Designing a nanobody against an inner membrane protein from Enterobacterales

The starting design is a nanobody of 120 residues that has no well-defined position on its target, an inner membrane protein from Enterobacterales (the sequence used may be one domain of it). All structures and changes in binding described here are predictions rather than measurements.

Target sequence: MPLIPLREVAGWEHDLHAAMNNIQDEIDLVGESAASIDAYAATDPAECFAVLSEYFFSAPELFAPRFPALWQRFCHFYRQDPLARRRENGLQDEGDRRIVH

Starting nanobody: EVQLVESGGGLVQPGGSLRLSCAASGFTISNYYMAWFRQAPGKEREFVAESFSKENQFYGASVVGRFTMSRDDSKNTVYLQMNSLRAEDTAVYYCAANRDYAADDEFEYWGQGTLVTVSS

The two are predicted to dock like this:
């Protein structure tokens, strides 16, 4: 877990625990092997942050709609918006065979 | 020289609205964390809002749902729209900027403040 300004800690804890619960609910419903996010993300806030950081950069379309509050915190922390960047690249690169929805 | 200049403060009735502006010079806000803080007489400075980009804002618990922060990069200016104002919102409002994600006392640049008074 990175160093967070004291004013933000409660908000981060709340949003990370909400994501952990959501991930755990999916695991409980469909099983660990069928779940879409690594079960390690549900174990504690530091692991949740680490796992979701991978998705933030590699699969923003999976992250942003599922955890919108936490998505905003990650964009703020990393000073970037990978989902917006993918959409801009898709619009500018008309010949790109990558499908972005 | 870096400067942050707040404007738009004044006297407003409870339930009213007011829009603050903070014009920045000497740096470009597009790469900075911009924030609003406030300090009421005899109280500690309180975080109000912060933003890194026009799509990204966070608010203090006492103002969430009532205040909206926005940015206009073309004018190098940030705004604070304050709705449903209450007496406890009476304070001097400060604009602040920092390059990095920072604790309140680590913000590098501060404005001189603009007074908002909410009173009948």
């Amino acid at each position: 877990m990175p160093l967070i300004p004291l004013r933000e800690v409660a908000g981060w804890e709340h949003d990370l625990h909400a994501a952990m619960n959501n991930i755990q609910d999916e695991i409980d419903l469909v099983g660990e092997s069928a779940a879409s996010i690594d079960a390690y993300a549900a174990t504690d806030p530091a692991e949740c942050f680490a796992v979701l950081s991978e998705y933030f950069f590699s699969a923003p379309e999976l992250f942003a709609p599922r955890f919108p509050a936490l998505w905003q915190r990650f964009c703020h922390f990393y000073r970037q918006d990978p989902l917006a960047r993918r959409r801009e690249n898709g619009l500018q690169d008309e010949g790109d065979r990558r499908i972005v929805h | 020289e870096v400067q942050l200049v707040e404007s738009g403060g004044g006297l407003v009735q409870p339930g009213g609205s007011l829009r603050l502006s903070c014009a920045a010079s000497g740096f470009t806000i597009s790469n900075y964390y911009m924030a609003w803080f406030r300090q009421a007489p005899g109280k500690e400075r309180e975080f109000v809002a912060e933003s890194f980009s026009k799509e990204n804002q966070f608010y203090g618990a006492s103002v969430v749902g009532r205040f909206t922060m926005s940015r206009d990069d073309s004018k190098n200016t940030v705004y604070l729209q304050m709705n449903s104002l209450r007496a406890e919102d009476t304070a001097v409002y400060y604009c602040a900027a920092n390059r990095d994600y920072a604790a309140d006392d680590e913000f590098e640049y501060w404005g001189q403040g603009t007074l908002v008074t909410v009173s009948s």

Residues are numbered sequentially along each chain, not by an antibody scheme. Each round makes one or more replacements in the parent, the best design so far, and is compared with it. CDR1, CDR2 and CDR3 are the nanobody's binding loops.

Round 1 makes two replacements in CDR2. Given Phe52Asn and Phe58Tyr, the model would expect diminished binding. The first trades an aromatic ring for a small polar amide, and the second adds a hydroxyl to a ring. Neither parent nor variant settles on the target, so contacts cannot explain the decline, and the parent stays.

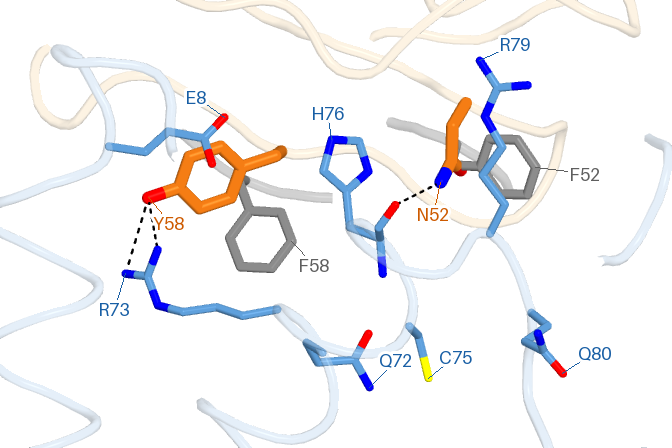
Phe52Asn and Phe58Tyr with target Glu8, Gln72, Arg73, His76 and Arg79, showing old side chains in gray, new ones in orange and target residues in blue. These views use one predicted model apiece and draw its polar contacts as dashes; only those that persist from model to model count as bonds in the text.

Round 2 turns to CDR3. Provided Ala102Pro is present, the binder's predicted hold on the target loosens. Proline restricts the backbone and removes its amide hydrogen, which this loop may tolerate poorly. With the placement still uncertain, that is only a guess. Alanine is kept.

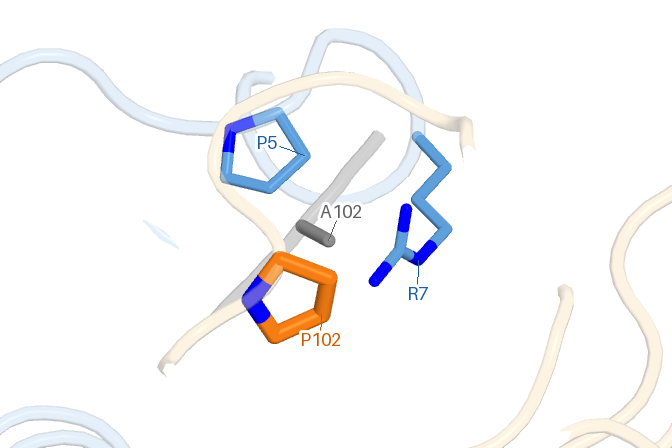
Ala102Pro with target Pro5 and Arg7.

Round 3 returns to CDR2. On the matter of Ser51Met, predicted binding is essentially unaffected. A small hydroxyl side chain becomes a long, nonpolar one, but the nanobody has no reliable position with either. The parent is unchanged.

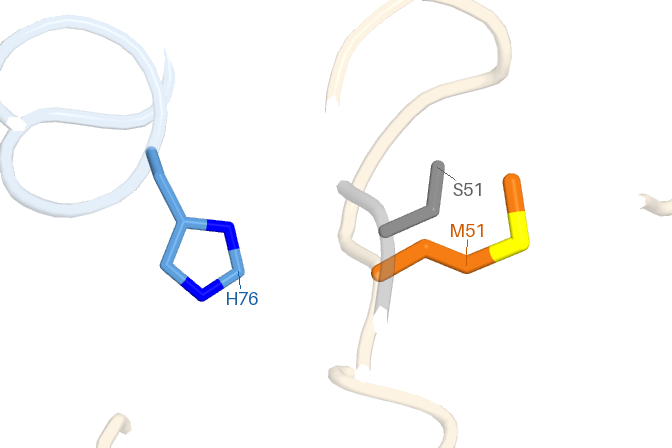
Ser51Met with target His76.

Round 4 takes a positive charge out of CDR3. Given Arg99Ser, the model would expect binding to be about the same. Where the parent had no dependable contacts, the backbone of Ser99 now forms a hydrogen bond to target Arg79. This brings no clear advantage, and the replacement is not adopted.

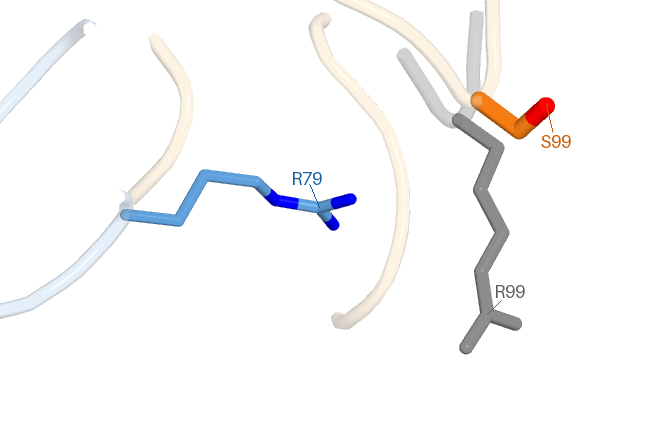
Arg99Ser with target Arg79.

Round 5 changes CDR1 and CDR2 together. Provided Tyr33Ser and Asn56Arg are present, the binder's hold is expected to weaken. An aromatic ring is removed and a long, positive side chain is added. The variant finds no convincing placement, so the cause is unclear, and both replacements are dropped.

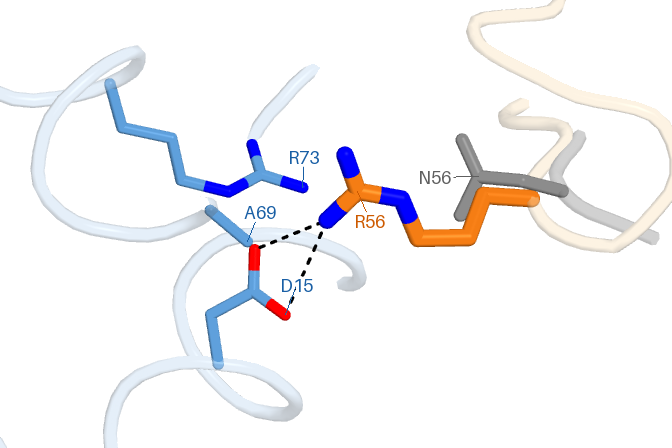
Asn56Arg with target Asp15, Ala69 and Arg73, the old binder laid onto the new pose.

Round 6 revisits position 58 in CDR2. On the matter of Phe58Ile, predicted binding improves. The nanobody, previously without a settled position, now has one, with Ile58 nestled against target Glu8, Gln72, Arg73 and His76. These residues are polar, but their carbon segments and the histidine ring offer surfaces for nonpolar contact. A compact, branched side chain probably fits among them better than a broad ring. This variant becomes the parent.

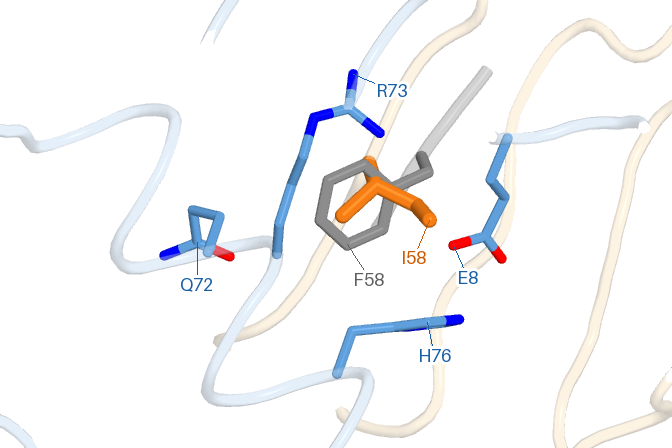
Phe58Ile with target Glu8, Gln72, Arg73 and His76.

Round 7 enlarges a side chain in CDR3. Given Ala103Phe, the model would expect improved binding. Alanine only grazes target Pro5, Leu6 and Arg7, whereas phenylalanine lies against Leu3 and Pro5. This stretch near the start of the target chain is hydrophobic, and the ring plausibly covers surface that a methyl group cannot reach. Phe103 is carried forward alongside Ile58.

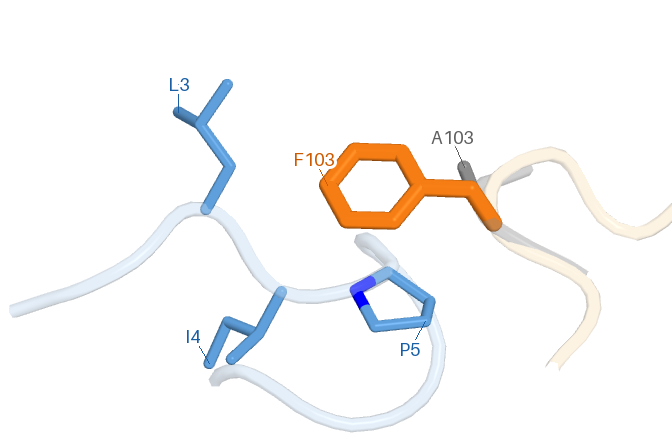
Ala103Phe with target Leu3, Ile4 and Pro5.

Round 8 pairs replacements in CDR2 and CDR3. Provided Phe52Ile and Asp100Glu are present, the binder's predicted hold tightens. Phe52 rested against target Arg79, while Ile52 rests against His76, which Ile58 also contacts. Asp100 only brushed Arg79, and the longer Glu100 keeps the negative charge but makes no lasting contact. Closer packing around His76 is a possible explanation, but neither replacement is tested alone, so the credit belongs to the pair. Both enter the parent.

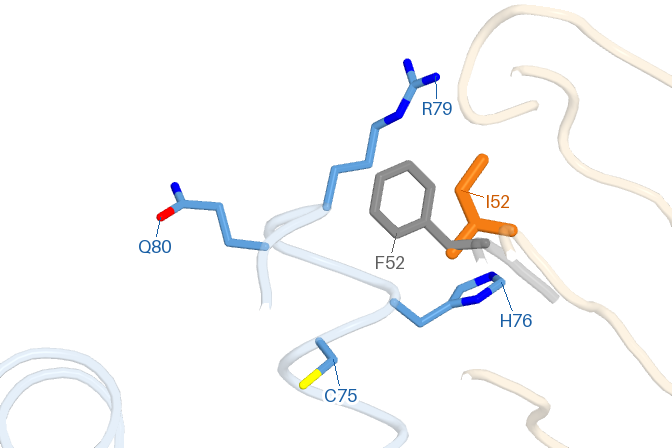
Phe52Ile with target Cys75, His76, Arg79 and Gln80.

Round 9 makes two polar positions nonpolar. On the matter of Glu55Phe and Asn98Ala, predicted binding suffers. Position 55 in CDR2 forms a backbone hydrogen bond to target Gln72 with either side chain, and position 98 in CDR3 has no stable contact before or after. The contacts therefore leave the loss unexplained, and the parent stays.

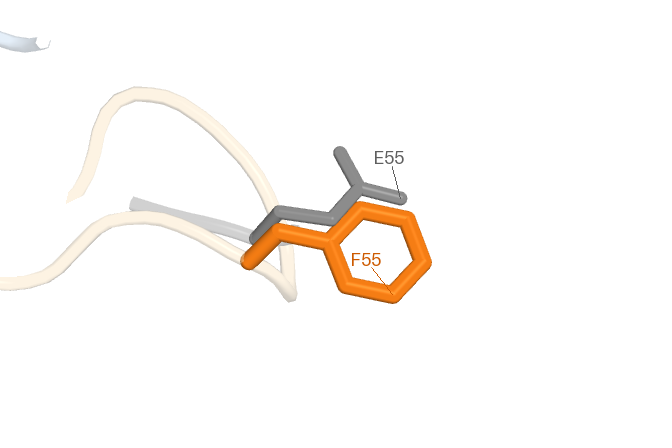
Glu55Phe, with no target residue close enough to be drawn.

Round 10 combines two replacements seen earlier. Given Glu55Phe and Ala102Pro, the model would expect weaker binding. The backbone bonds from position 55 to target Gln72 and from position 102 to target Arg7 both survive, and proline even adds packing against Arg7. An added contact does not guarantee a better design, and these contacts do not reveal the cost. Neither replacement is kept.

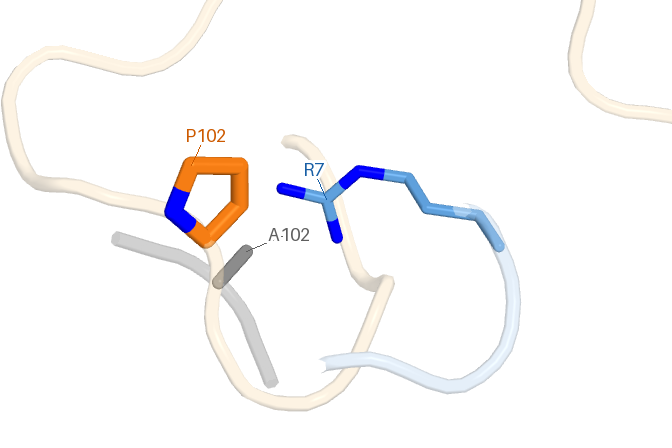
Ala102Pro with target Arg7.

Round 11 alters CDR2 and CDR3. Provided Ser51Met and Tyr101Gln are present, the binder's predicted hold loosens greatly. In the parent, Ser51 makes only glancing contact with target His76, but Tyr101 presses against Pro5, Glu8 and His76 and forms a hydrogen bond to Glu8. The variant loses its defined position altogether. Glutamine can form hydrogen bonds but lacks a ring to span that surface, which makes it the likelier cause. Still, Ser51Met was neutral only in a design with no settled placement, so it may contribute here. The parent stays.

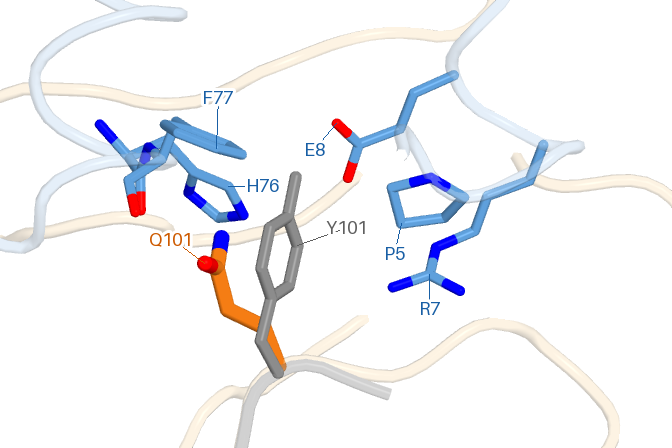
Tyr101Gln with target Pro5, Arg7, Glu8, His76 and Phe77, the variant laid onto the earlier design's pose.

Round 12 gives that glutamine a different partner. On the matter of Glu55Phe and Tyr101Gln, predicted binding suffers severely. The parent's Tyr101 contacts and the backbone bond from Glu55 to target Gln72 give way to an uncertain placement. Both variants with Gln101 behave this way, which suggests that the tyrosine is an anchor, although Phe55 may share the blame. The pair is discarded.

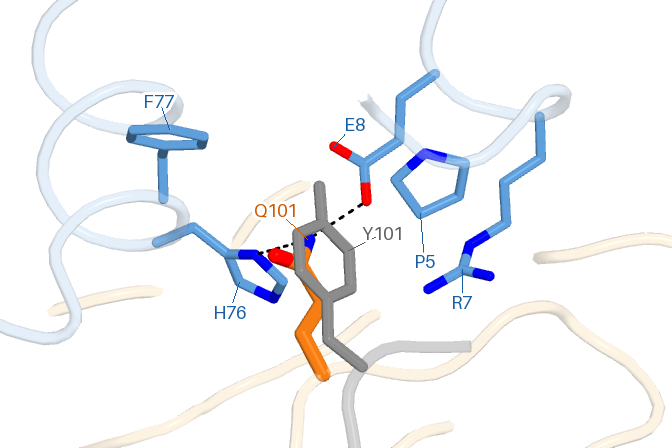
Tyr101Gln with target Pro5, Arg7, Glu8, His76 and Phe77.

Round 13 isolates position 55. Given Glu55Phe alone, the model would expect greatly diminished binding. The nanobody shifts on the target, and the backbone bond to Gln72 is replaced by faint contact with Gln72 and target Asp81. Binder Tyr59 also loses its backbone bond to target Arg73. Phenylalanine seems to find no useful pocket, and the lost negative charge may matter near the target's arginines. Why it costs more alone than in rounds 9 and 10, where the Gln72 bond survived, is unclear. Glu55 stays.

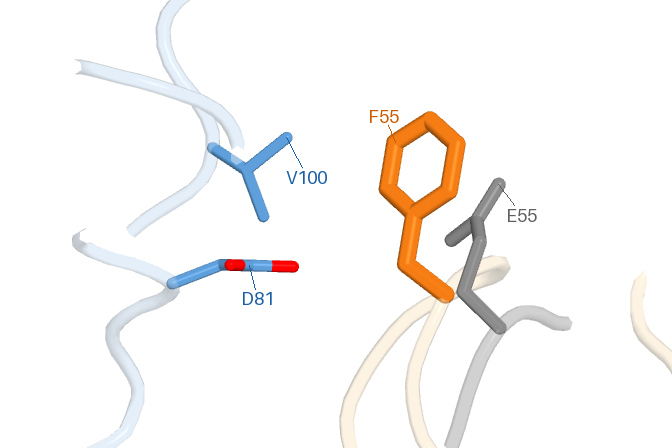
Glu55Phe with target Asp81 and Val100.

Round 14 isolates position 102 in the present parent. Provided Ala102Pro is present, the binder's hold is expected to slacken. The backbone bond to target Arg7 persists, but the neighboring Phe103 no longer lies against target Leu3. Proline may restrict the loop in a way that hinders its fit, a reading consistent with rounds 2 and 10. Alanine is retained.

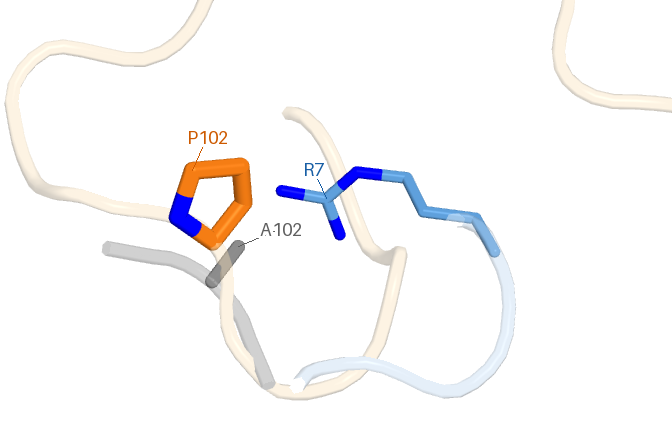
Ala102Pro with target Arg7.

Round 15 changes two positions that were replaced earlier. On the matter of Ile52Leu and Phe103Pro, predicted binding falls sharply. Leucine keeps the contact that isoleucine makes with target His76. Proline, however, gives up the ring's contact with target Leu3 and only skims Pro5 and Leu6. Together with round 7, this points toward position 103, though an effect of leucine cannot be excluded. The parent stays.

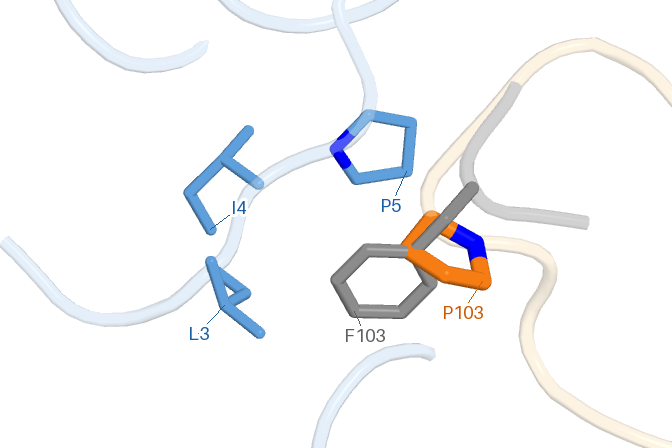
Phe103Pro with target Leu3, Ile4 and Pro5.

Round 16 makes two conservative replacements. Given Tyr33Phe and Arg99Lys, the model would expect much weaker binding. In the parent, Tyr33 leans on target His76 and Arg79, while Arg99 has no lasting target contact. The variant keeps both a ring and a positive charge, yet has no reliable position. The tyrosine hydroxyl or the arginine might support the loops' shape, but the contacts do not settle this. Neither replacement is adopted.

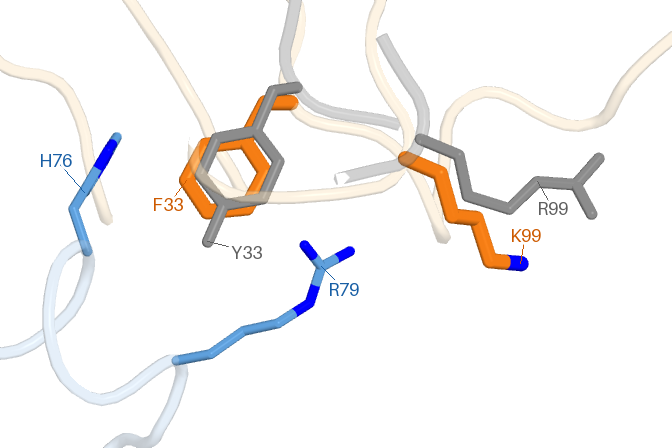
Tyr33Phe and Arg99Lys with target His76 and Arg79.

Round 17 replaces tyrosines in CDR1 and CDR3. Provided Tyr33Glu and Tyr101Ala are present, the binder's predicted hold loosens. Glu33 trades packing against target His76 and Arg79 for a salt bridge with target Arg7. Ala101 loses the tyrosine's contacts with Pro5, Glu8 and His76 and only grazes Arg79, and binder Asn56 loses its hydrogen bond to His76. The new charge pair may soften the loss, which is smaller than in the Gln101 variants, but it apparently cannot make up for both rings. The parent stays.

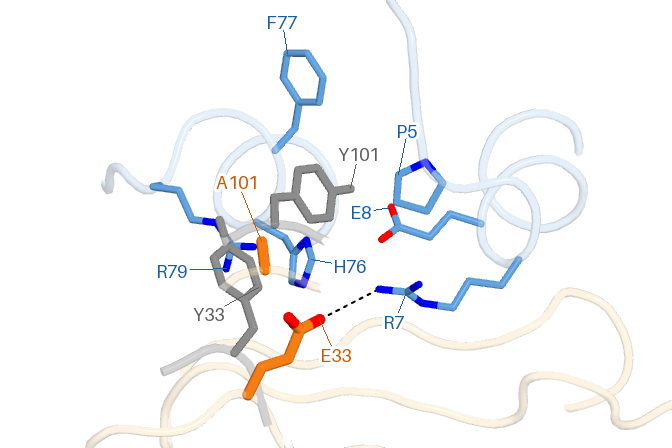
Tyr101Ala and Tyr33Glu with target Pro5, Arg7, Glu8, His76, Phe77 and Arg79.

The best design overall is the one from round 8, carrying Phe52Ile, Phe58Ile, Asp100Glu and Ala103Phe. It is predicted to bind far better than the starting design, although confidence in its modelled interface is only moderate.

Final nanobody: EVQLVESGGGLVQPGGSLRLSCAASGFTISNYYMAWFRQAPGKEREFVAESISKENQIYGASVVGRFTMSRDDSKNTVYLQMNSLRAEDTAVYYCAANREYAFDDEFEYWGQGTLVTVSS

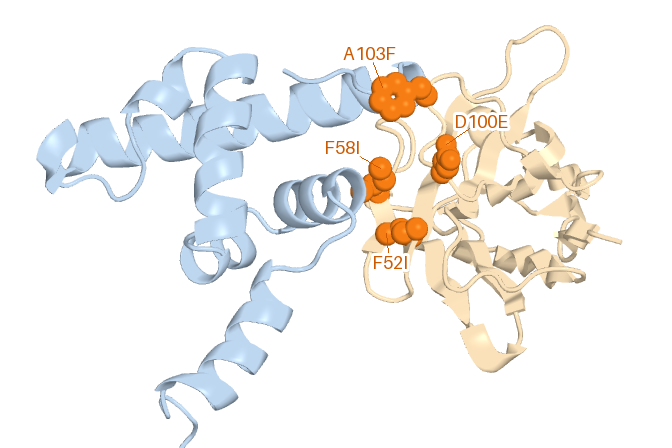
The whole final complex, with the target in pale blue, the binder in pale orange and side chains that differ from the start as orange spheres.

The predictions favor a binder that spans two neighboring parts of the target: the stretch from Leu3 to Glu8, and the helical face bearing Gln72, Arg73 and His76, with Arg79 just beyond. Target His76 is central, surrounded by binder Tyr33, Glu50, Ile52, Asn56, Ile58 and Tyr101. Target Arg7 forms salt bridges with binder Glu50 and Asp105 and lies against Phe107 and the framework residues Phe37 and Phe47. Acidic and aromatic partners appear to suit it, though these positions were not varied and Glu50 also sits near the like charge of target Glu8.

The clearest predicted preferences are for a branched, nonpolar side chain at binder position 58 and an aromatic ring at 103 to cover target Leu3. Paired replacements give less direct support for isoleucine at 52 and tyrosines at 33 and 101, the latter supplying both packing and a hydrogen bond to target Glu8. Along CDR2, residues 55, 56, 57 and 59 form hydrogen bonds to target Gln72 and Arg73, largely through the backbone, so this loop's shape is probably worth preserving. The predictions argue against phenylalanine at 55 and proline at 102 and, on evidence from pairs, against proline at 103 or giving up either tyrosine.